# Designing a minibinder against a DUF3037 domain-containing protein

Target, a DUF3037 domain-containing protein: MSESYFYEYAVIRLVPRVEREEFLNVGIIMFCKRPCFLKAKHHINTAKLSQFEHELELADIERNLEAFHKICIGGKPGGPMAQEDHVSRFRWLTAERSSSIQTSRPHHGFSTDLEKTLERLFEELVM

Starting binder: DIEELEELKDFLWDKFVYYLKLYNKAKKSGKGGDPEDEEYFYRMAQRFDRLRDVVYDILDRYAQ

Folding the sequences together gives this model.
């Protein structure tokens, strides 16, 4: 018998210009309280990005996403928030609004295989 | 039922985000900001966050 887990996920969004309220899906962050699960994946479709009017540099975008991932992973390299527990890190990552990286509201579901669900969501919503 | 709990969780998330935005705005406005507003908004955000965690735990038990 497979165990079923309640999970949450959010879509990681690149916001080229905040005042235009436009965004590009660039990743998935997925959370489960028990078991302790907090993982993210990202992919930037540069062809789609080039269709937006923006002043962002790809290197800056990647640097901001790396900072996002460091908080997701946890530990001192990610700064003070990265040292909080995984519940607090997910909450901060999904509620906080930077200038260029944001998330959707958390969505939820049930899964018997969290890694497989993350891969499916990533393929369906980002790729 | 589970759908009603999921809707409640979403409502509590919206309230949490609403007060968190007010808190952040009050903190940035330090020049004329009212310290009581900043603390009030933070306390309200914490309240809705805690309530959302209770609903999350109930839903998590349904998965068991």
């Amino acid at each position: 018998m497979s165990e079923s887990y309640f999970y949450e996920y959010a879509v990681i969004r690149l916001v080229p210009r905040v005042e235009r309220e436009e965004f590009l899906n660039v990743g998935i962050i997925m959370f489960c309280k028990r078991p302790c699960f907090l993982k993210a994946k990202h992919h930037i479709n540069t062809a789609k990005l080039s269709q937006f009017e923006h002043e962002l540099e790809l290197a800056d975008i990647e640097r901001n996403l790396e900072a996002f991932h460091k908080i997701c992973i946890g530990g001192k390299p990610g700064g003070p928030m990265a040292q909080e527990d995984h519940v607090s890190r997910f909450r901060w990552l999904t509620a906080e609004r930077s200038s260029s990286i944001q998330t959707s509201r958390p969505h939820h579901g049930f899964s018997t295989d969290l890694e497989k669900t993350l891969e499916r969501l990533f393929e369906e919503l980002v790729m | 039922d589970i759908e009603e709990l999921e809707e409640l969780k979403d409502f509590l998330w919206d309230k949490f985000v609403y007060y968190l935005k007010l808190y952040n705005k009050a903190k940035k406005s330090g020049k004329g900001g009212d310290p009581e507003d900043e603390e009030y908004f933070y306390r309200m955000a914490q309240r809705f966050d805690r309530l959302r965690d209770v609903v999350y735990d109930i839903l998590d038990r349904y998965a068991q």

Every structure and every effect on binding described here came from computation, and none was measured in an experiment.

Trial 1. D10E with D53S was predicted to weaken binding relative to the starting design, which served as the first baseline. D10, on binder helix 1, had only grazed target R105, P106 and H108, whereas D53, on helix 2, had formed a salt bridge with target R91. Serine lacks the charge for that pairing, a plausible cost, but the variant could not be placed reliably and the edits were not separated.

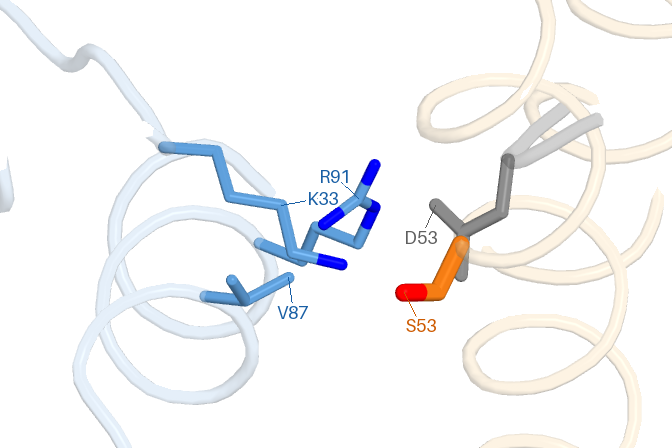
D53S near target K33, V87 and R91, with the old side chain gray, the new one orange and target residues blue. The close-ups each come from a single predicted structure, whose polar contacts are dashed; the discussion ignores those that don't recur across predictions.

Trial 2. With D49F, the modelled interaction with the target suffered. D49, on binder helix 2, had lain against target R91 and paired with its charge. No dependable pose emerged for the variant, but this lone edit suggested that an aromatic ring was a poor substitute for the carboxylate.

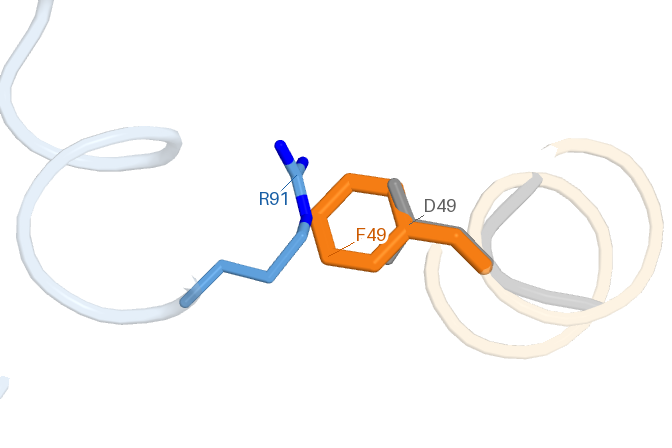
D49F, overlaid on the baseline pose, beside target R91.

Trial 3. The complex bearing K21N and Q64N was predicted to be about as tight as the baseline. Binder K21, on helix 1, had no lasting contact, and the terminal Q64 only brushed target E3 and S4. There was probably little to lose, although the variant's pose was uncertain. Neither edit was kept.

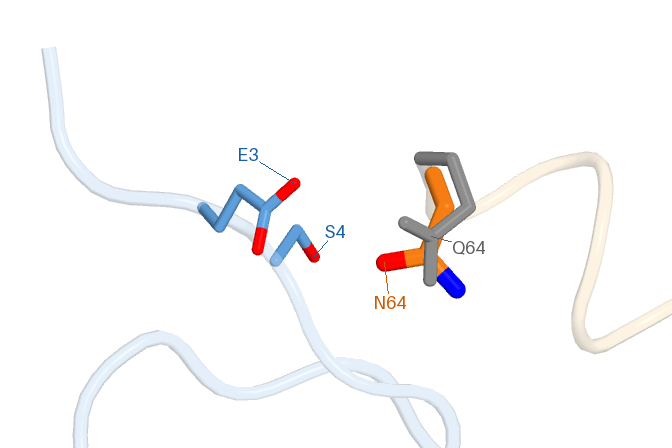
Q64N near target E3 and S4.

Trial 4. D49E and D57L were tried together; binding dropped, according to the model. On binder helix 2, D49 had paired with target R91, and D57 with K33 and R34 in a target loop. Glutamate keeps the charge but lengthens its reach, while leucine removes it. Either could have hurt, and there was no trustworthy pose to consult.

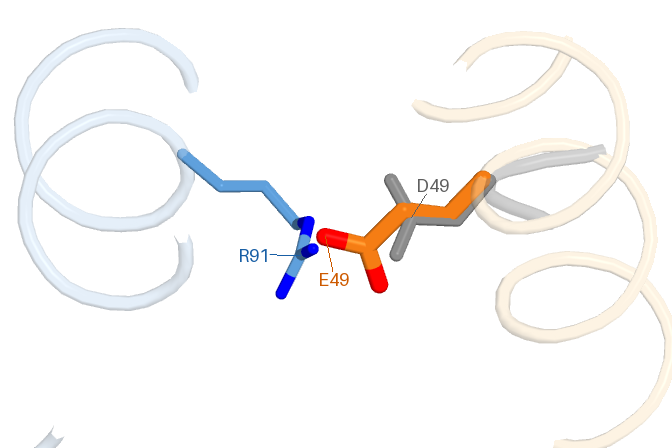
D49E, overlaid on the baseline pose, beside target R91.

Trial 5. D10Y with D60Y weakened predicted binding. Binder D10 had made only glancing contacts, but D60, late in helix 2, had formed a salt bridge with target R34. Both edits put a bulky neutral ring in place of an acid near an arginine. The missing charge may have mattered, though the variant's placement was unresolved.

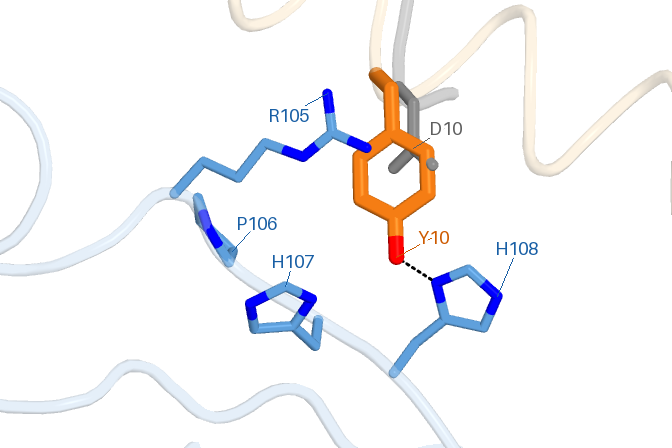
D10Y near target R105, P106, H107 and H108.

Trial 6. In the F16Y and R52Y variant, the computed interaction benefited greatly. On binder helix 1, Y16 rested against R91 and A95 of the target helix, as F16 had. On helix 2, the salt bridge from R52 to target E8 gave way to a hydrogen bond from Y52, which also lay against E8 and R91. Tyrosine may have suited this spot by serving the acid without bringing a positive charge near R91, although neither edit was tested alone. Elsewhere, binder D10 gained a salt bridge to target R105. Both edits entered the baseline.

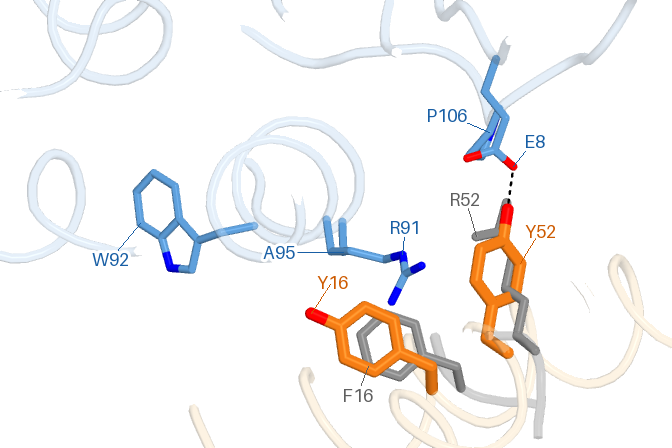
R52Y and F16Y with target E8, R91, W92, A95 and P106.

Trial 7. The complex bearing L20F and Y56K was predicted to be much looser than the baseline. Binder L20, on helix 1, had touched target A95. Y56, on helix 2, had nestled among target F6, E8, F31 and K33, hydrogen bonding to the backbone of F6 and K33. Lysine would remove that ring and put a positive charge near K33, while phenylalanine might crowd A95. No credible pose was found to test either explanation.

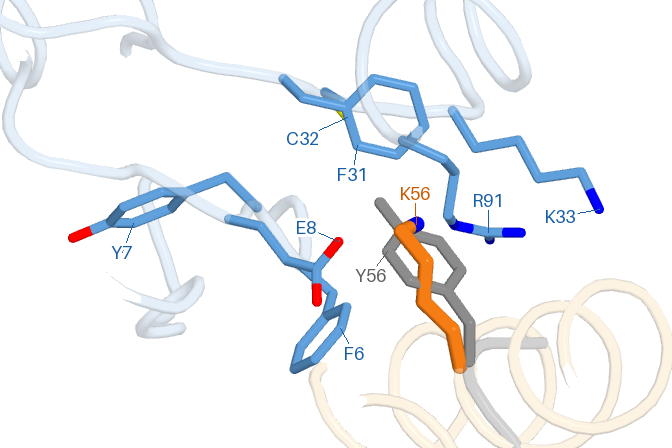
Y56K, overlaid on the baseline pose, among target F6, E8, F31 and K33.

Trial 8. D53Y and D57W were tried together; modelled binding fell sharply. In the baseline, binder D53 bridged target K33 and R91, and D57 bridged K33 and R34. The variant had no well-defined pose, but large neutral rings presumably left this basic patch short of charge partners.

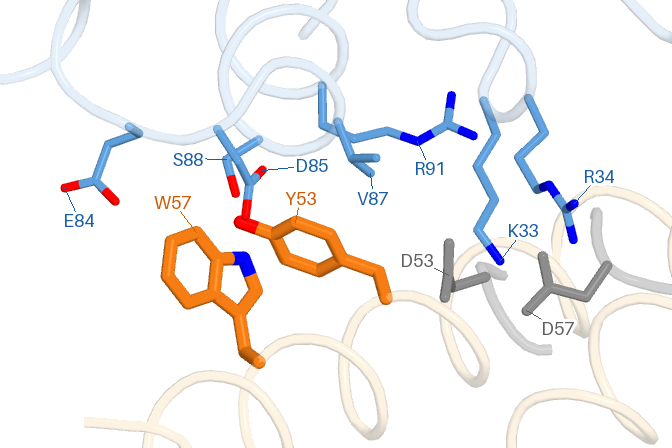
D53Y and D57W near target K33, R34, V87 and R91.

Trial 9. D53E was predicted to weaken binding. Binder E53 kept the salt bridge to target K33 but lost the one to R91. Binder Y16 also lost contact with R91, and D57 its bridge to target R34. Since the charge was unchanged, the shorter aspartate apparently fitted better between K33 and R91.

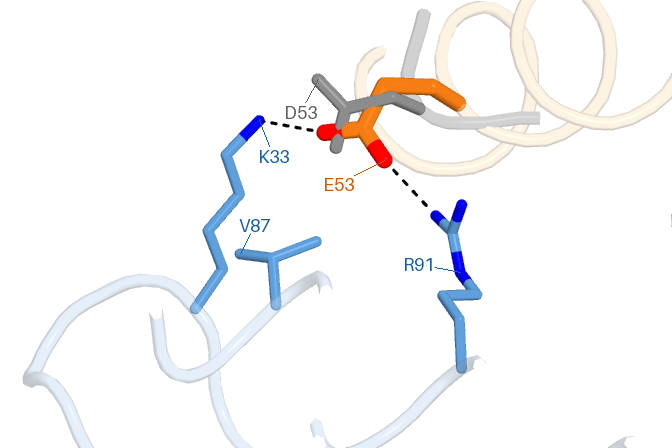
D53E with target K33, V87 and R91.

Trial 10. With D53A, the predicted interaction suffered. Alanine gave up the salt bridges to target K33 and R91, leaving only faint contact with R91, and the binder shifted. Binder Y52 came away from target E8, Y56 lost its hydrogen bond to the F6 backbone, and D57 no longer paired with R34. Together with trial 9, this suggested that both the charge and the length of D53 helped position helix 2.

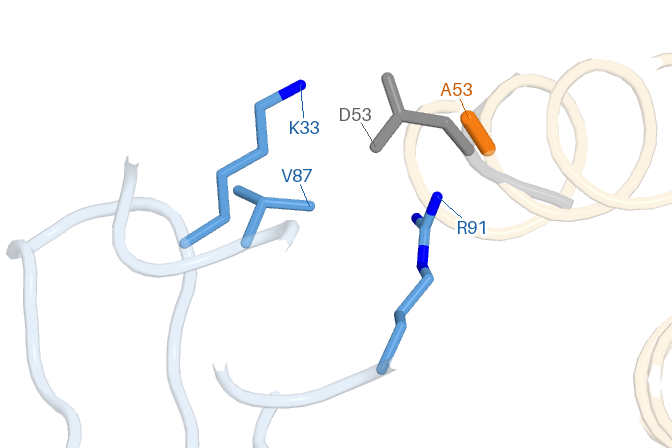
D53A with target K33, V87 and R91.

Trial 11. The complex bearing W13H was predicted to be much tighter than the baseline. On binder helix 1, W13 had lain against target R91, T94, A95, R105 and P106. Histidine kept these contacts except R91 and added a hydrogen bond to the T94 backbone. Binder L20 now reached target W92, D49 settled against R91, and K21 lay along R97 without their earlier close approach of like charges. The smaller ring may have let the helix seat better. W13H was carried forward.

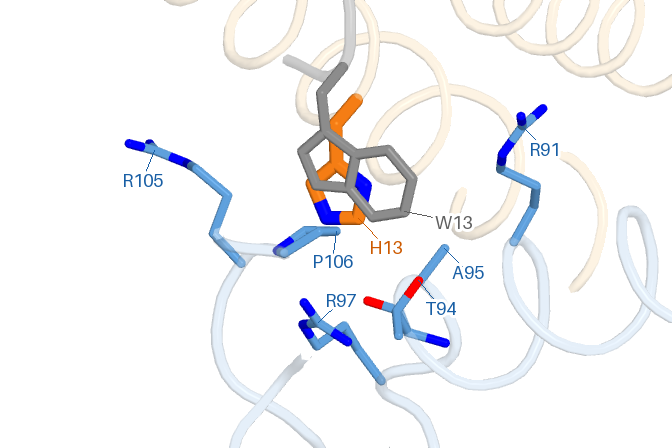
W13H with target R91, T94, A95, R97, R105 and P106.

Trial 12. Y56W and D60L were tried together; computed binding dropped steeply. Binder D60 had touched target F6 and paired with R34, a pairing that leucine cannot make. Tryptophan is larger than Y56 and lacks the hydroxyl suited to the target backbone nearby. With no reliable pose, the loss could not be divided between them.

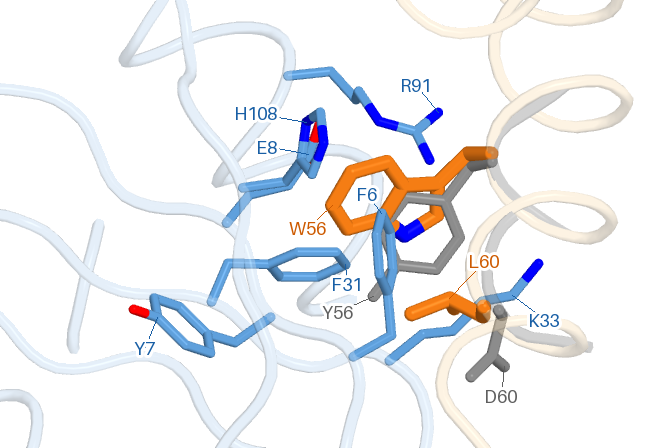
Y56W, overlaid on the baseline pose, among target F6, E8, F31 and K33.

Trial 13. D14E with Y56L greatly weakened predicted binding. D14, on binder helix 1, had formed a salt bridge with R105 in a target loop, and a longer acid might have disturbed it. Leucine at binder position 56 offered neither a ring for target F6 and F31 nor a hydroxyl for the backbone. The model could not settle on a pose, so both explanations remained tentative.

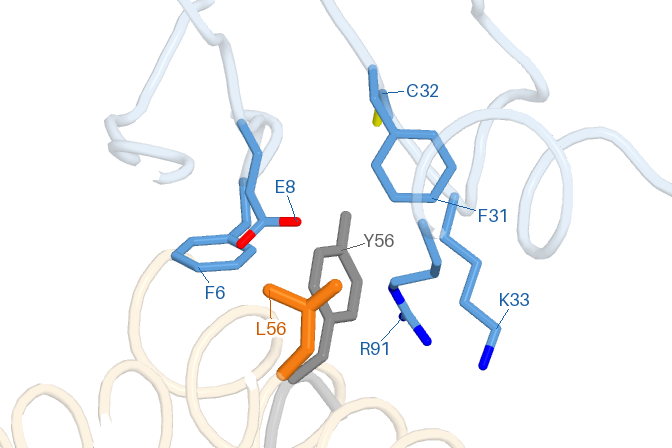
Y56L, overlaid on the baseline pose, among target F6, E8, F31 and K33.

Trial 14. In the Y56F and A63L variant, the modelled interaction suffered greatly. Phenylalanine kept the ring of binder Y56 and removed only its hydroxyl, which hinted that the backbone hydrogen bonds mattered. However, A63, in the binder's terminal loop, had sat against target F6 and F110, where leucine might have been too large. The variant's position on the target was uncertain.

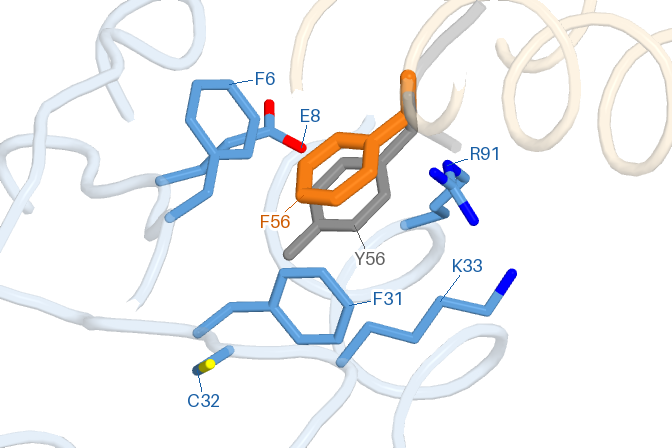
Y56F among target F6, E8, F31 and K33.

Trial 15. The complex bearing K21N alone was predicted to be essentially no different from the baseline. Like the lysine, binder N21 lay against target R97, and it added hydrogen bonds to the backbone of A95 and R97. Binder N24, however, lost its hydrogen bond to target E96, so gains and losses perhaps cancelled. K21 was retained.

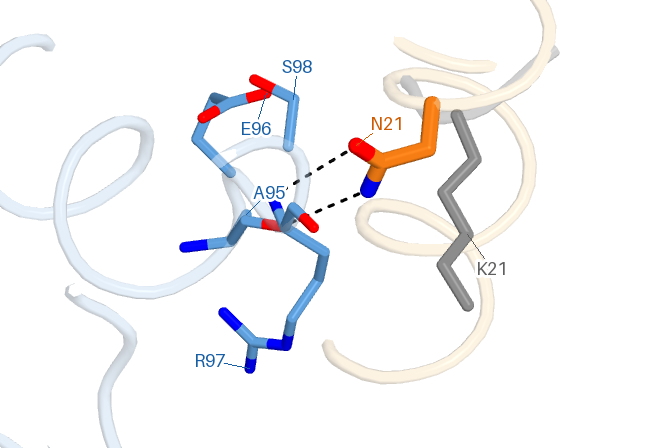
K21N near target A95, E96, R97 and S98.

Trial 16. E6L and D60E were tried together; predicted binding rose. Early in binder helix 1, L6 stayed against H108 on a target strand, giving up the hydrogen bond that E6 had made. E60 kept the salt bridge to target R34 and now lay along that residue instead of F6. Binder Y62 and A63 gained contacts with target F110 and Y5, respectively. A nonpolar partner for H108, a longer acid for R34, or both may have helped. The pair joined the baseline.

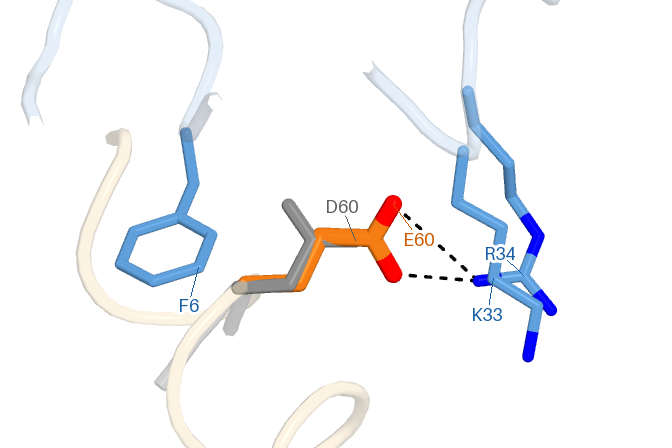
D60E with target F6, K33 and R34.

Trial 17. H13W with N24R was predicted to weaken binding. On binder helix 1, R24 replaced a hydrogen bond to target E96 with a salt bridge, and W13 regained contact with R91. Meanwhile, binder V17, L20 and D49 lost their packing against target A95, W92 and R91, respectively. This partly reversed the changes of trial 11 and again suggested that tryptophan hindered seating, although R24 may have contributed.

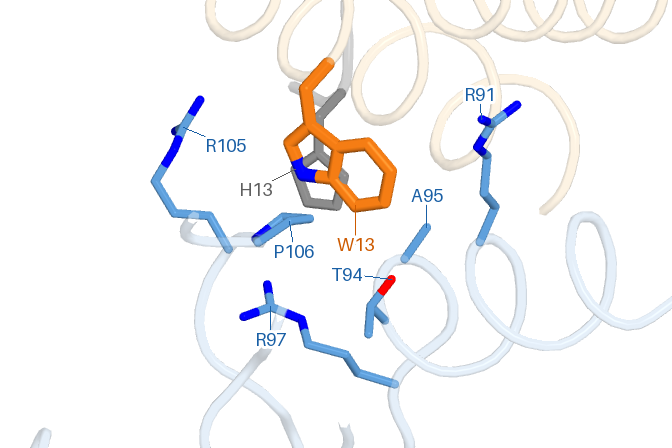
H13W with target R91, T94, A95, R97, R105 and P106.

Trial 18. With D10N and A26V, the computed interaction was largely unaffected. Binder N10 lay against target R105 as D10 had, while position 26, also on helix 1, made no persistent contact with either side chain. The charge at position 10 seemed dispensable here, perhaps because binder D14 already paired with R105. The baseline stayed as it was.

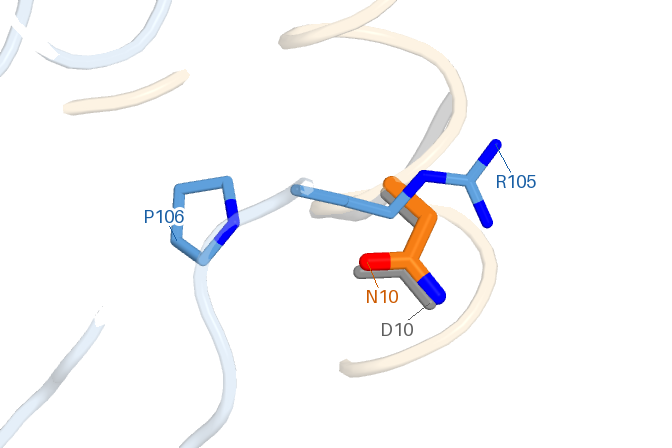
D10N beside target R105 and P106.

Trial 19. The complex bearing N24R and Y56L was predicted to be looser than the baseline. Binder L56 still touched target F6, F31 and K33, but lost the contact with E8 and the backbone hydrogen bonds. Binder R24 hydrogen bonded to the backbone of target E96 yet came close to the like-charged R97, and binder H13 and L20 left target A95. Either edit could have been costly. Unlike trial 13, which had a different baseline and partner edit, this trial showed that L56 could be accommodated in a defined pose.

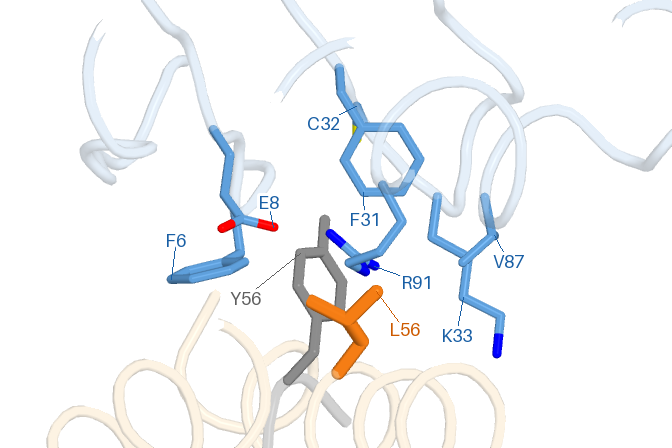
Y56L among target F6, E8, F31, K33 and R91.

The best design was the baseline from trial 16, carrying E6L, W13H, F16Y, R52Y and D60E. Its interface was modelled with confidence, and it was predicted to bind far better than the starting design.

Final binder: DIEELLELKDFLHDKYVYYLKLYNKAKKSGKGGDPEDEEYFYRMAQRFDRLYDVVYDILERYAQ

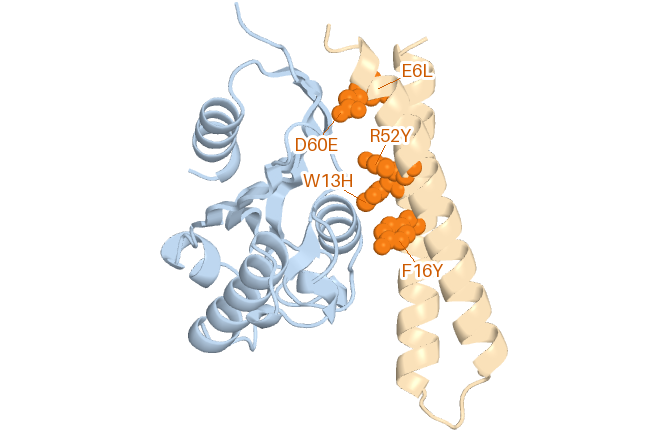
The whole final complex, with the target pale blue, the binder pale orange and the side chains that differ from the start as orange spheres.

For this target, the predictions favored a row of acids on binder helix 2, facing target R91, K33 and R34: aspartate at 49, 53 and 57, and glutamate or aspartate at 60. The evidence was clearest at 53, where even glutamate fell short. They also favored tyrosine at binder 52, beside target E8 and R91, and at 56, where it combined packing against F6 and F31 with hydrogen bonds to the backbone. Every variant lacking Y56 fared worse, though each carried a second edit.

On binder helix 1, the predictions favored compact histidine over tryptophan at 13, against target T94, A95, R105 and P106. That histidine's backbone hydrogen bond was absent from the final model, so fit may have mattered more. Around it, the best design had D14 pairing with target R105, Y16, V17 and L20 covering the target helix near A95, and L6 against H108. Y16 and L6, like Y52 and E60, were supported only by paired edits. Conservative changes at binder 10, 21, 26 and 64 made little predicted difference. The predictions argued against neutralizing the helix 2 acids, replacing Y56 or enlarging residue 13, and, less firmly, against arginine at binder 24 near target R97.